A binder at this site on the SPOC domain of mouse Msx2-interacting protein must cover a largely helical surface where small hydrophobic patches lie among serines and charged side chains. Burying the nonpolar atoms is favorable, but their polar neighbors need either new partners or continued access to water. The binder here is a nanobody, and all structures and binding effects described come from calculation rather than experiment.

Target sequence: MVQLLKKYPIVWQGLLALKNDTAAVQLHFVSGNNVLAHRSLPLSEGGPPLRIAQRMRLEASQLEGVARRMTVETDYCLLLALPCGRDQEDVVSQTESLKAAFITYLQAKQAAGIINVPNPGSNQPAYVLQIFPPCEFSESHLSRLAPDLLASISNISPHLMIVIASV

Starting nanobody: EVQLVESGGRLVRTGGSLRLSCAASGSILSFLLIGWFRQAPGKEREVVALINNALDELWHADFVKGRFTISRDNAKNTVYLQMNSLKPEDTAVYYCAARDSKTRRFYWGQGTQVTVSS

Computed backbone of the complex, before any changes:
Amino acid sequence: MVQLLKKYPIVWQGLLALKNDTAAVQLHFVSGNNVLAHRSLPLSEGGPPLRIAQRMRLEASQLEGVARRMTVETDYCLLLALPCGRDQEDVVSQTESLKAAFITYLQAKQAAGIINVPNPGSNQPAYVLQIFPPCEFSESHLSRLAPDLLASISNISPHLMIVIASV
Amino acid sequence: EVQLVESGGRLVRTGGSLRLSCAASGSILSFLLIGWFRQAPGKEREVVALINNALDELWHADFVKGRFTISRDNAKNTVYLQMNSLKPEDTAVYYCAARDSKTRRFYWGQGTQVTVSS
């Protein structure tokens, strides 16, 4: 908890949405190119939720592509999503929502969530957010890139791992 | 049911060397991660070194790079931490820990005390 604030700064807070469910999260920058987060994420206050509209199966060919992007620091932004709230009671409620509506769902589907973000008003390349539940792929990359973070969150909170890339 | 047993912690002089061992009750290849943490009195527990079995990679914290080396012996289900050029600030309880990808829990040993004297 304390180590997250010192080393892995929050770059966004807001709602994730999937079907009729929401969960409040804070996104911590872990590695890569944080400009991708600034360009693809809505304003934290007053902005729309991040809505998961599609899925990507967690199969080798798809995962290999994501892994390759993470070998080039400029090509990805890795974020860790943790539940947040106004107070501790709200954090507990948001944690349960994140587990039940997002994590359990994605794990059962053996999939990552997908959010496609277009550039406003231009033909500029779009961004894709790939939202991984706790799984072998996400935890192995977090363990390599931020083992102290993984060790801390494994005892206190569920998480999602988000990879942002240009389309 | 996972059991990890550390050994090898003792008093050593500054500049000395020490090797810690962690014997696992089962195959160490079954874990996503296995490695070493430490906790000094009044400080938060911190990661020292890890083996990532999914990526076949080793990781060492910056404060121990060049001095500590993690290794393993798969036949003995044992992980080692070779500690060289020890400093008084390396004084801590050292824990072996493993991340099981199926249960998604960390399993911890009881710890072994390392004390580095001047």

Numbering is sequential along each chain and follows no antibody scheme. At the start, CDR1 residues Leu32 and Leu33 lie against target Glu139, Ser143 and Leu150, while CDR2 meets target Ser143, Arg144 and Pro147. The framework covers target Asp148 and Ala151, and CDR3 reaches target Pro134, Glu139 and Ala151. Each design is compared with the parent, meaning the best design up to that point.

The first design puts tyrosine in place of Arg99 and glutamate in place of Arg105, both in CDR3, and predicted affinity is higher. Arg99 forms a salt bridge with target Glu139. Tyr99 instead hydrogen-bonds to that glutamate and rests against it and target Leu150 and Ile153, so it plausibly serves both a polar partner and a hydrophobic patch. Position 105 has no steady target contact with either side chain, but the effects of the two edits cannot be separated. Both are carried forward.

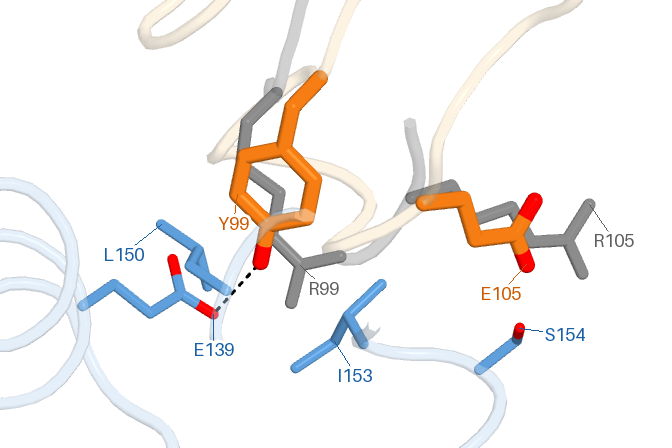
Tyrosine in place of Arg99 and glutamate in place of Arg105, with old side chains gray, new ones orange, and target Glu139, Leu150, Ile153 and Ser154 blue. Each close-up shows one of several predicted models, with close polar atoms joined by dashes; the description keeps to bonds found in a majority of the models.

Glycine in place of Leu55 in CDR2, together with glutamate in place of Asp100 in CDR3, is predicted to be neutral. Leu55 lies against target Arg144, which glycine hardly reaches, and position 100 has no lasting contact in either form. Binder Leu32 and Asn52 gain packing while framework Glu44 and Val47 lose contacts, changes that may offset one another. The parent is kept.

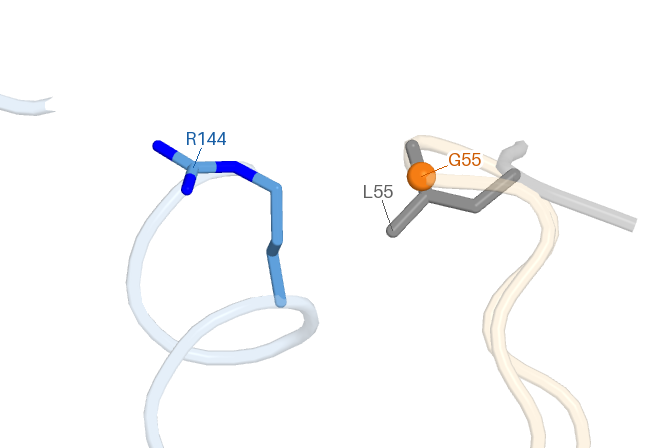
Glycine in place of Leu55, beside target Arg144.

With histidine in place of Ser101 in CDR3, predicted affinity is essentially unchanged. Both residues only graze target Glu139, so the larger ring finds little to engage. Binder Tyr99 and Arg104 lose packing against that glutamate without evident cost. The edit is not retained.

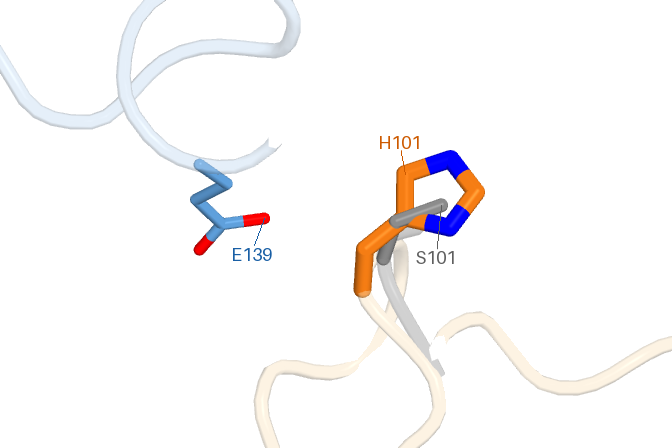
Histidine in place of Ser101, near target Glu139.

Lysine in place of Ala54 in CDR2 is predicted to improve binding. Alanine makes no steady contact, whereas the long lysine side chain reaches target Ser140 and forms a hydrogen bond, a likely source of the gain. Around target Glu139, binder Ser101 also gains a hydrogen bond and Arg104 loses packing. Lys54 becomes part of the parent.

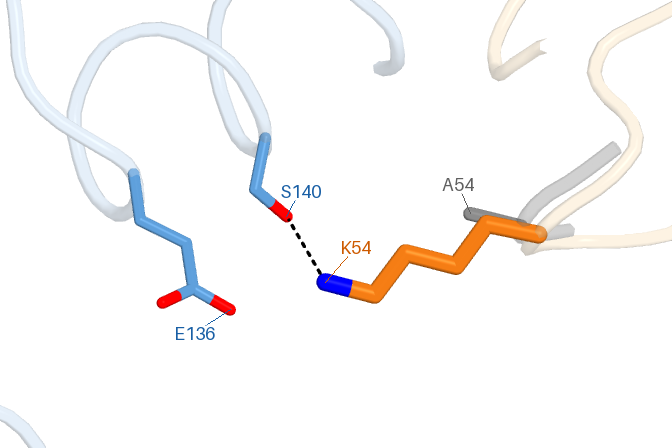
Lysine in place of Ala54, with target Glu136 and Ser140.

Glutamate in place of Leu55 makes no appreciable difference to predicted binding. Like leucine, it lies along target Arg144, and despite the opposite charges no salt bridge appears. Binder Leu32, Leu33 and Asn52 add packing around target Ser140 and Ser143, while binder Ser101 loses its hydrogen bond to target Glu139. The parent is unchanged.

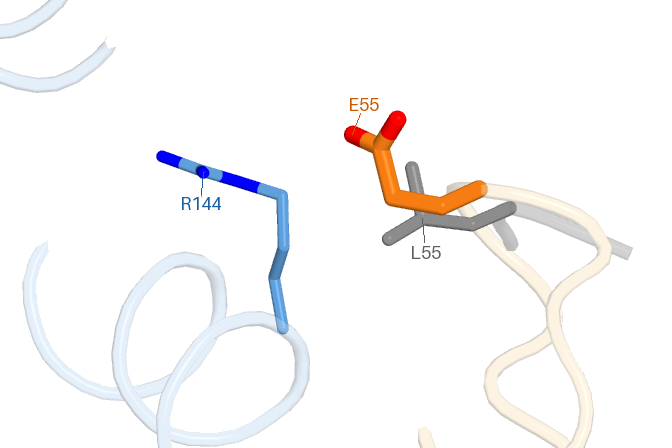
Glutamate in place of Leu55, next to target Arg144.

Isoleucine in place of Leu55 is favored by the calculation. Both isomers contact target Arg144, so the local contacts do not explain the gain. Elsewhere, binder Leu33 trades target Leu150 for Ser143, binder Phe106 trades target Ile153 for Ser154, and binder Glu105 meets target Asn155. Branching nearer the backbone may subtly change how the nanobody sits. Ile55 is carried forward.

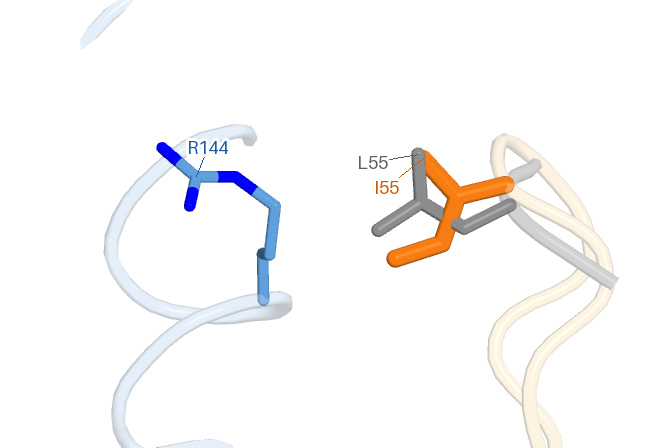
Isoleucine in place of Leu55, alongside target Arg144.

Combining valine in place of Ile55 with phenylalanine in place of Tyr99 gives a predicted loss. Valine still touches target Arg144. Phenylalanine rests against target Glu139 and Leu150 but lacks the hydroxyl that bonds to the glutamate. That missing bond is a reasonable suspect, although the smaller valine may contribute, and binder Ser101 and Glu44 also lose hydrogen bonds, to target Glu139 and Met1 respectively. Neither edit is kept.

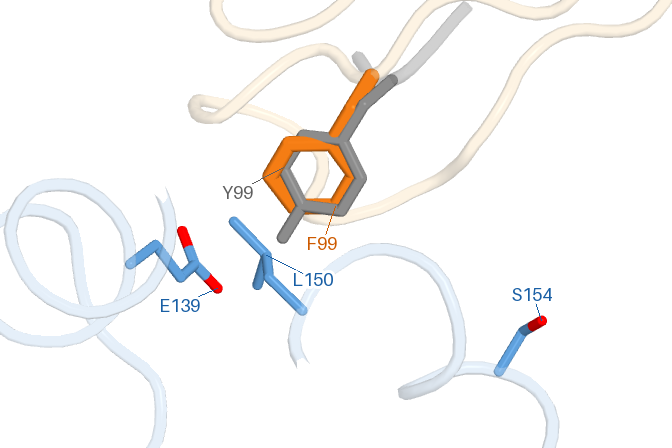
Phenylalanine in place of Tyr99, with target Glu139, Leu150 and Ser154.

Isoleucine in place of Leu33 in CDR1 is predicted to impair binding. Its contact with target Ser143 persists, but the nanobody shifts on the target. Binder Leu32 leaves target Ser143, binder Leu50 leaves target Pro147, and binder Glu44 loses its bond to the backbone of target Met1. New contacts, including a hydrogen bond from binder Asn52 to target Ser140, apparently do not compensate. This position seems sensitive to side-chain shape, and leucine stays.

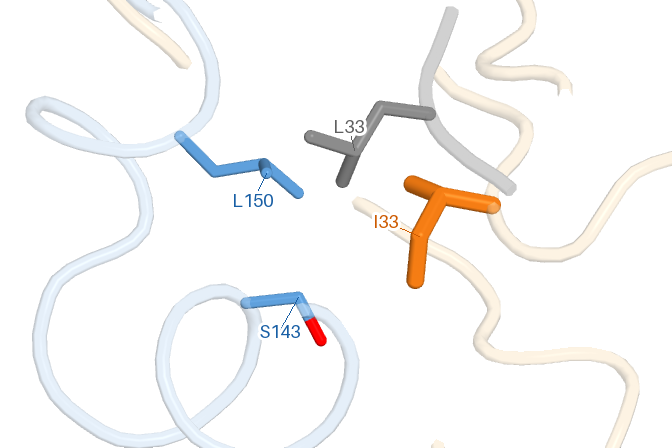
Isoleucine in place of Leu33, with target Ser143 and Leu150.

A design with serine in place of Asp100 and lysine in place of Glu105 has about the same predicted affinity as the parent. Ser100 just brushes target Glu139, where aspartate has no steady contact, and Lys105 lies against target Asn155 as the glutamate does. Neither position forms a salt bridge with the target, which may be why the change in charge matters so little. The parent stands.

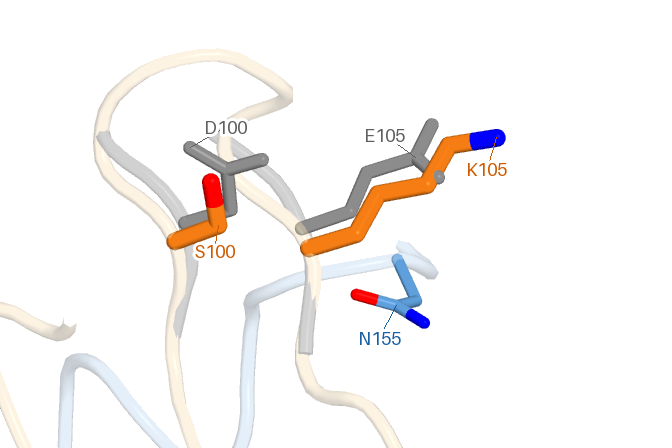
Serine in place of Asp100 and lysine in place of Glu105, with target Asn155.

Methionine in place of Phe106 in CDR3 brings a predicted gain. It preserves the packing against target Ala151 and the hydrogen bond from its own backbone to target Asn155, while giving up the ring's contact with target Ser154. Binder Leu33 also regains target Leu150. A slim, flexible side chain may fit this end of the target helix more comfortably than a rigid ring. Met106 joins the parent.

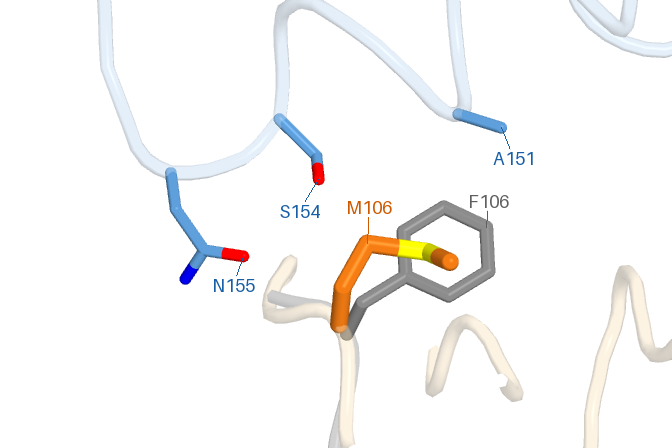
Methionine in place of Phe106, with target Ala151, Ser154 and Asn155.

Threonine in place of Glu105 is neither favored nor disfavored by the calculation. Either residue makes only glancing contact with target Asn155, consistent with a position at the rim of the interface. Binder Leu33 picks up target Ala151 and binder Glu44 bonds to the backbone of target Gln3, without a net benefit. Glu105 remains.

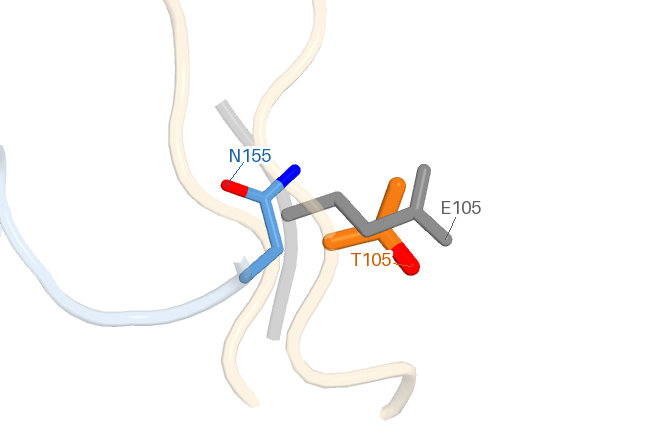
Threonine in place of Glu105, near target Asn155.

On its own, serine in place of Asp100 is predicted to be neutral. Neither side chain holds a contact with the target, so removing the carboxylate appears to sacrifice nothing at the interface. Binder Glu44 again gains a bond to the backbone of target Gln3. The edit is set aside.

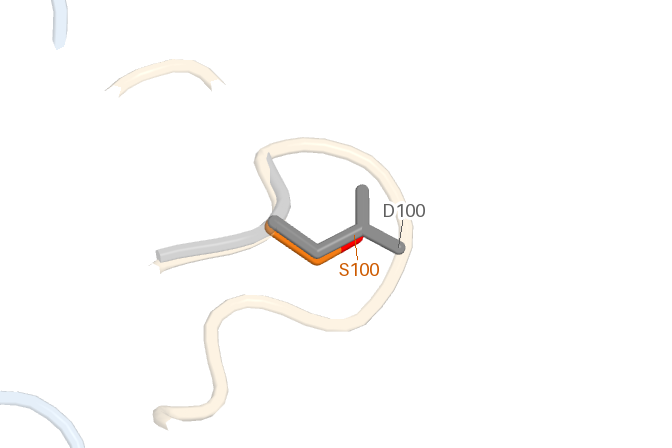
Serine in place of Asp100, with no target residue close enough to be drawn.

Lysine in place of Glu105, as a single edit, leaves predicted affinity about level. Glutamate skims target Asn155, lysine skims both Ser154 and Asn155, and binder Leu33 loses contact with target Ser143. Tolerance of a full charge reversal suggests that the gain in the first design owes more to Tyr99 than to Glu105, although the surrounding sequence differs. The parent is retained.

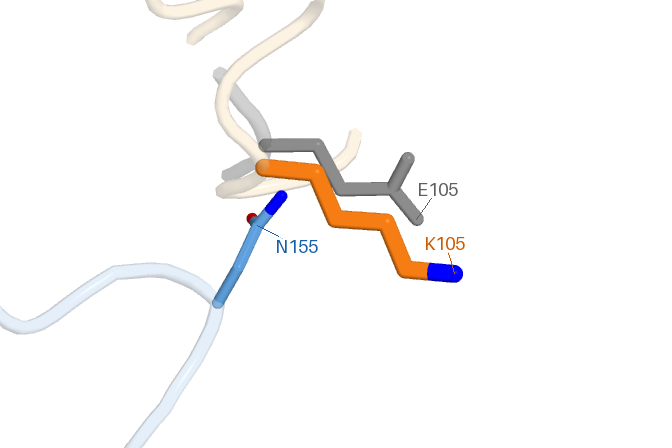
Lysine in place of Glu105, beside target Asn155.

With leucine in place of Lys54, predicted affinity is lower. Leucine reaches target Ser140 but offers its hydroxyl only a nonpolar surface, so the hydrogen bond disappears. Among other rearrangements, binder Met106 loses its backbone bond to target Asn155 and binder Tyr99 exchanges target Ser154 for Ile153. Merely filling the space beside the serine seems insufficient, and Lys54 is kept.

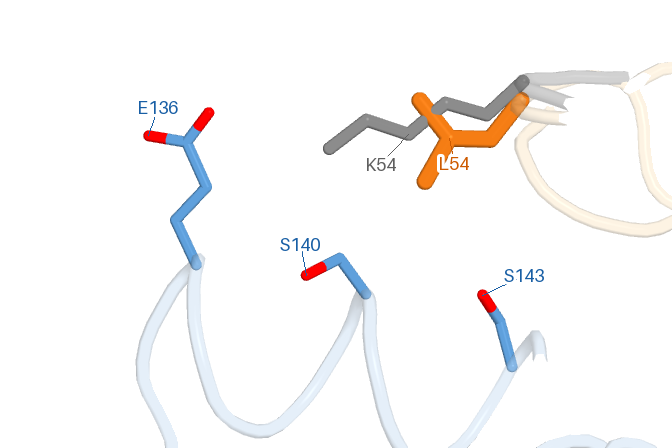
Leucine in place of Lys54, with target Glu136, Ser140 and Ser143.

Tryptophan in place of Met106 is predicted to be strongly deleterious. It still contacts target Ala151 and adds a hydrogen bond to target Ser154, but the backbone bond to target Asn155 is gone. The losses extend across the interface: binder Leu33 parts from target Pro147 and Leu150, and binder Glu44 loses its bond to the backbone of target Val2. The bulky indole may prevent the two surfaces from settling together. The parent keeps methionine.

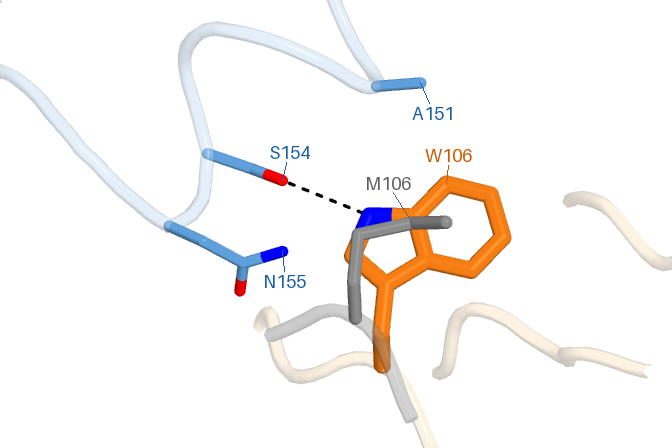
Tryptophan in place of Met106, with target Ala151, Ser154 and Asn155.

Histidine in place of Met106 is disfavored by the calculation, though less severely than tryptophan. It hydrogen-bonds to the backbone of target Leu150, Ala151 and Ile153 and lies against target Ser154, which binder Tyr99 no longer covers. Methionine's packing against Ala151 and backbone bond to Asn155 are lost, although binder Thr103 now bonds to that target asparagine. The new polar contacts may not repay the cost of stripping water from the ring and losing nonpolar packing. The edit is dropped.

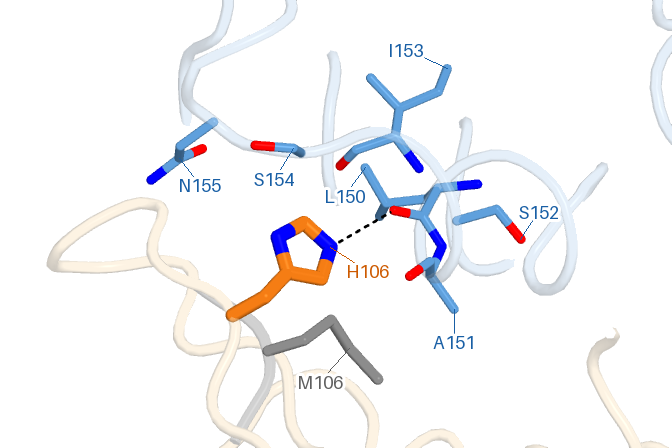
Histidine in place of Met106, with the target stretch from Leu150 to Asn155.

Glutamine in place of Lys54 yields no clear predicted gain or loss. Its amide maintains the hydrogen bond to target Ser140, suggesting that this bond, absent with alanine and leucine, matters more than positive charge. Binder Tyr99 and Met106 gain contact with target Ile153. As in the Leu54 design, Met106 loses its backbone bond to target Asn155, so that loss alone need not lower predicted affinity. Lysine stays.

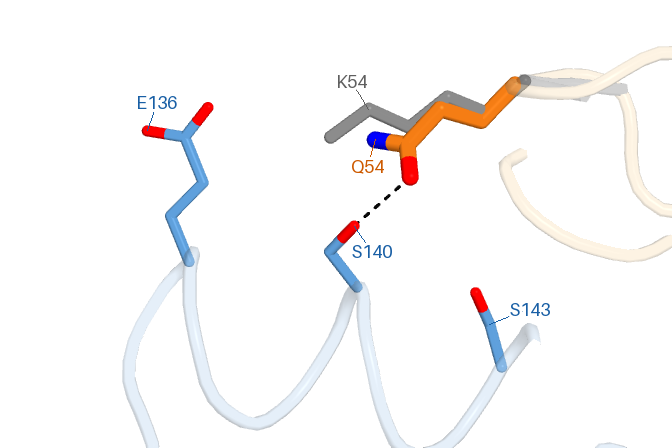
Glutamine in place of Lys54, with target Glu136, Ser140 and Ser143.

The best design overall carries lysine in place of Ala54, isoleucine in place of Leu55, tyrosine in place of Arg99, glutamate in place of Arg105 and methionine in place of Phe106. Its predicted affinity is far higher than that of the starting nanobody, and its interface is modelled with confidence.

Final nanobody: EVQLVESGGRLVRTGGSLRLSCAASGSILSFLLIGWFRQAPGKEREVVALINNKIDELWHADFVKGRFTISRDNAKNTVYLQMNSLKPEDTAVYYCAAYDSKTREMYWGQGTQVTVSS

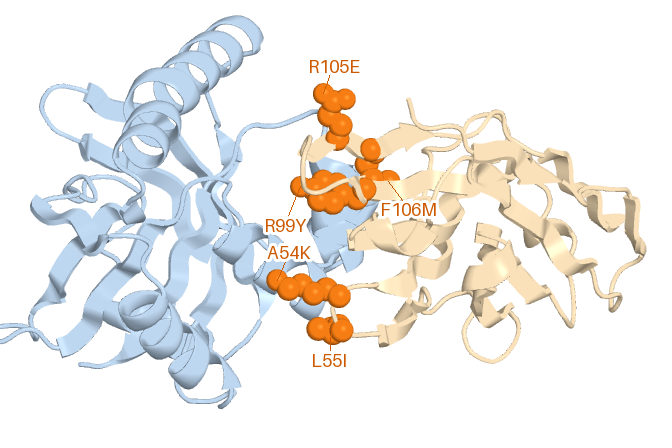
The whole final complex, with the target pale blue, the binder pale orange and the side chains that differ from the start as orange spheres.

The predictions favor a binder that covers target Pro147, Leu150 and Ala151 with hydrophobic side chains and supplies hydrogen bonds around them. Binder Leu33, Phe37, Leu50, Trp59, Tyr99 and Met106 provide the cover, while binder Asn52 bonds to target Ser143 and binder Glu44 to the target's N-terminal backbone. Of these, only positions 33, 99 and 106 are probed by edits.

The preferred binder side chains are leucine at 33, flexible nonpolar methionine at 106, and a long hydrogen-bonding residue such as lysine or glutamine at 54, facing target Ser140. Isoleucine is favored at 55, against target Arg144, for reasons the contacts leave unclear. Tyrosine appears to suit 99, where it both packs and bonds to target Glu139, though the evidence comes from paired edits. Positions 100 and 105 tolerate changes of charge. The calculations argue against isoleucine at 33, a purely nonpolar residue at 54, probably the removal of the hydroxyl at 99, and rings at 106, above all tryptophan.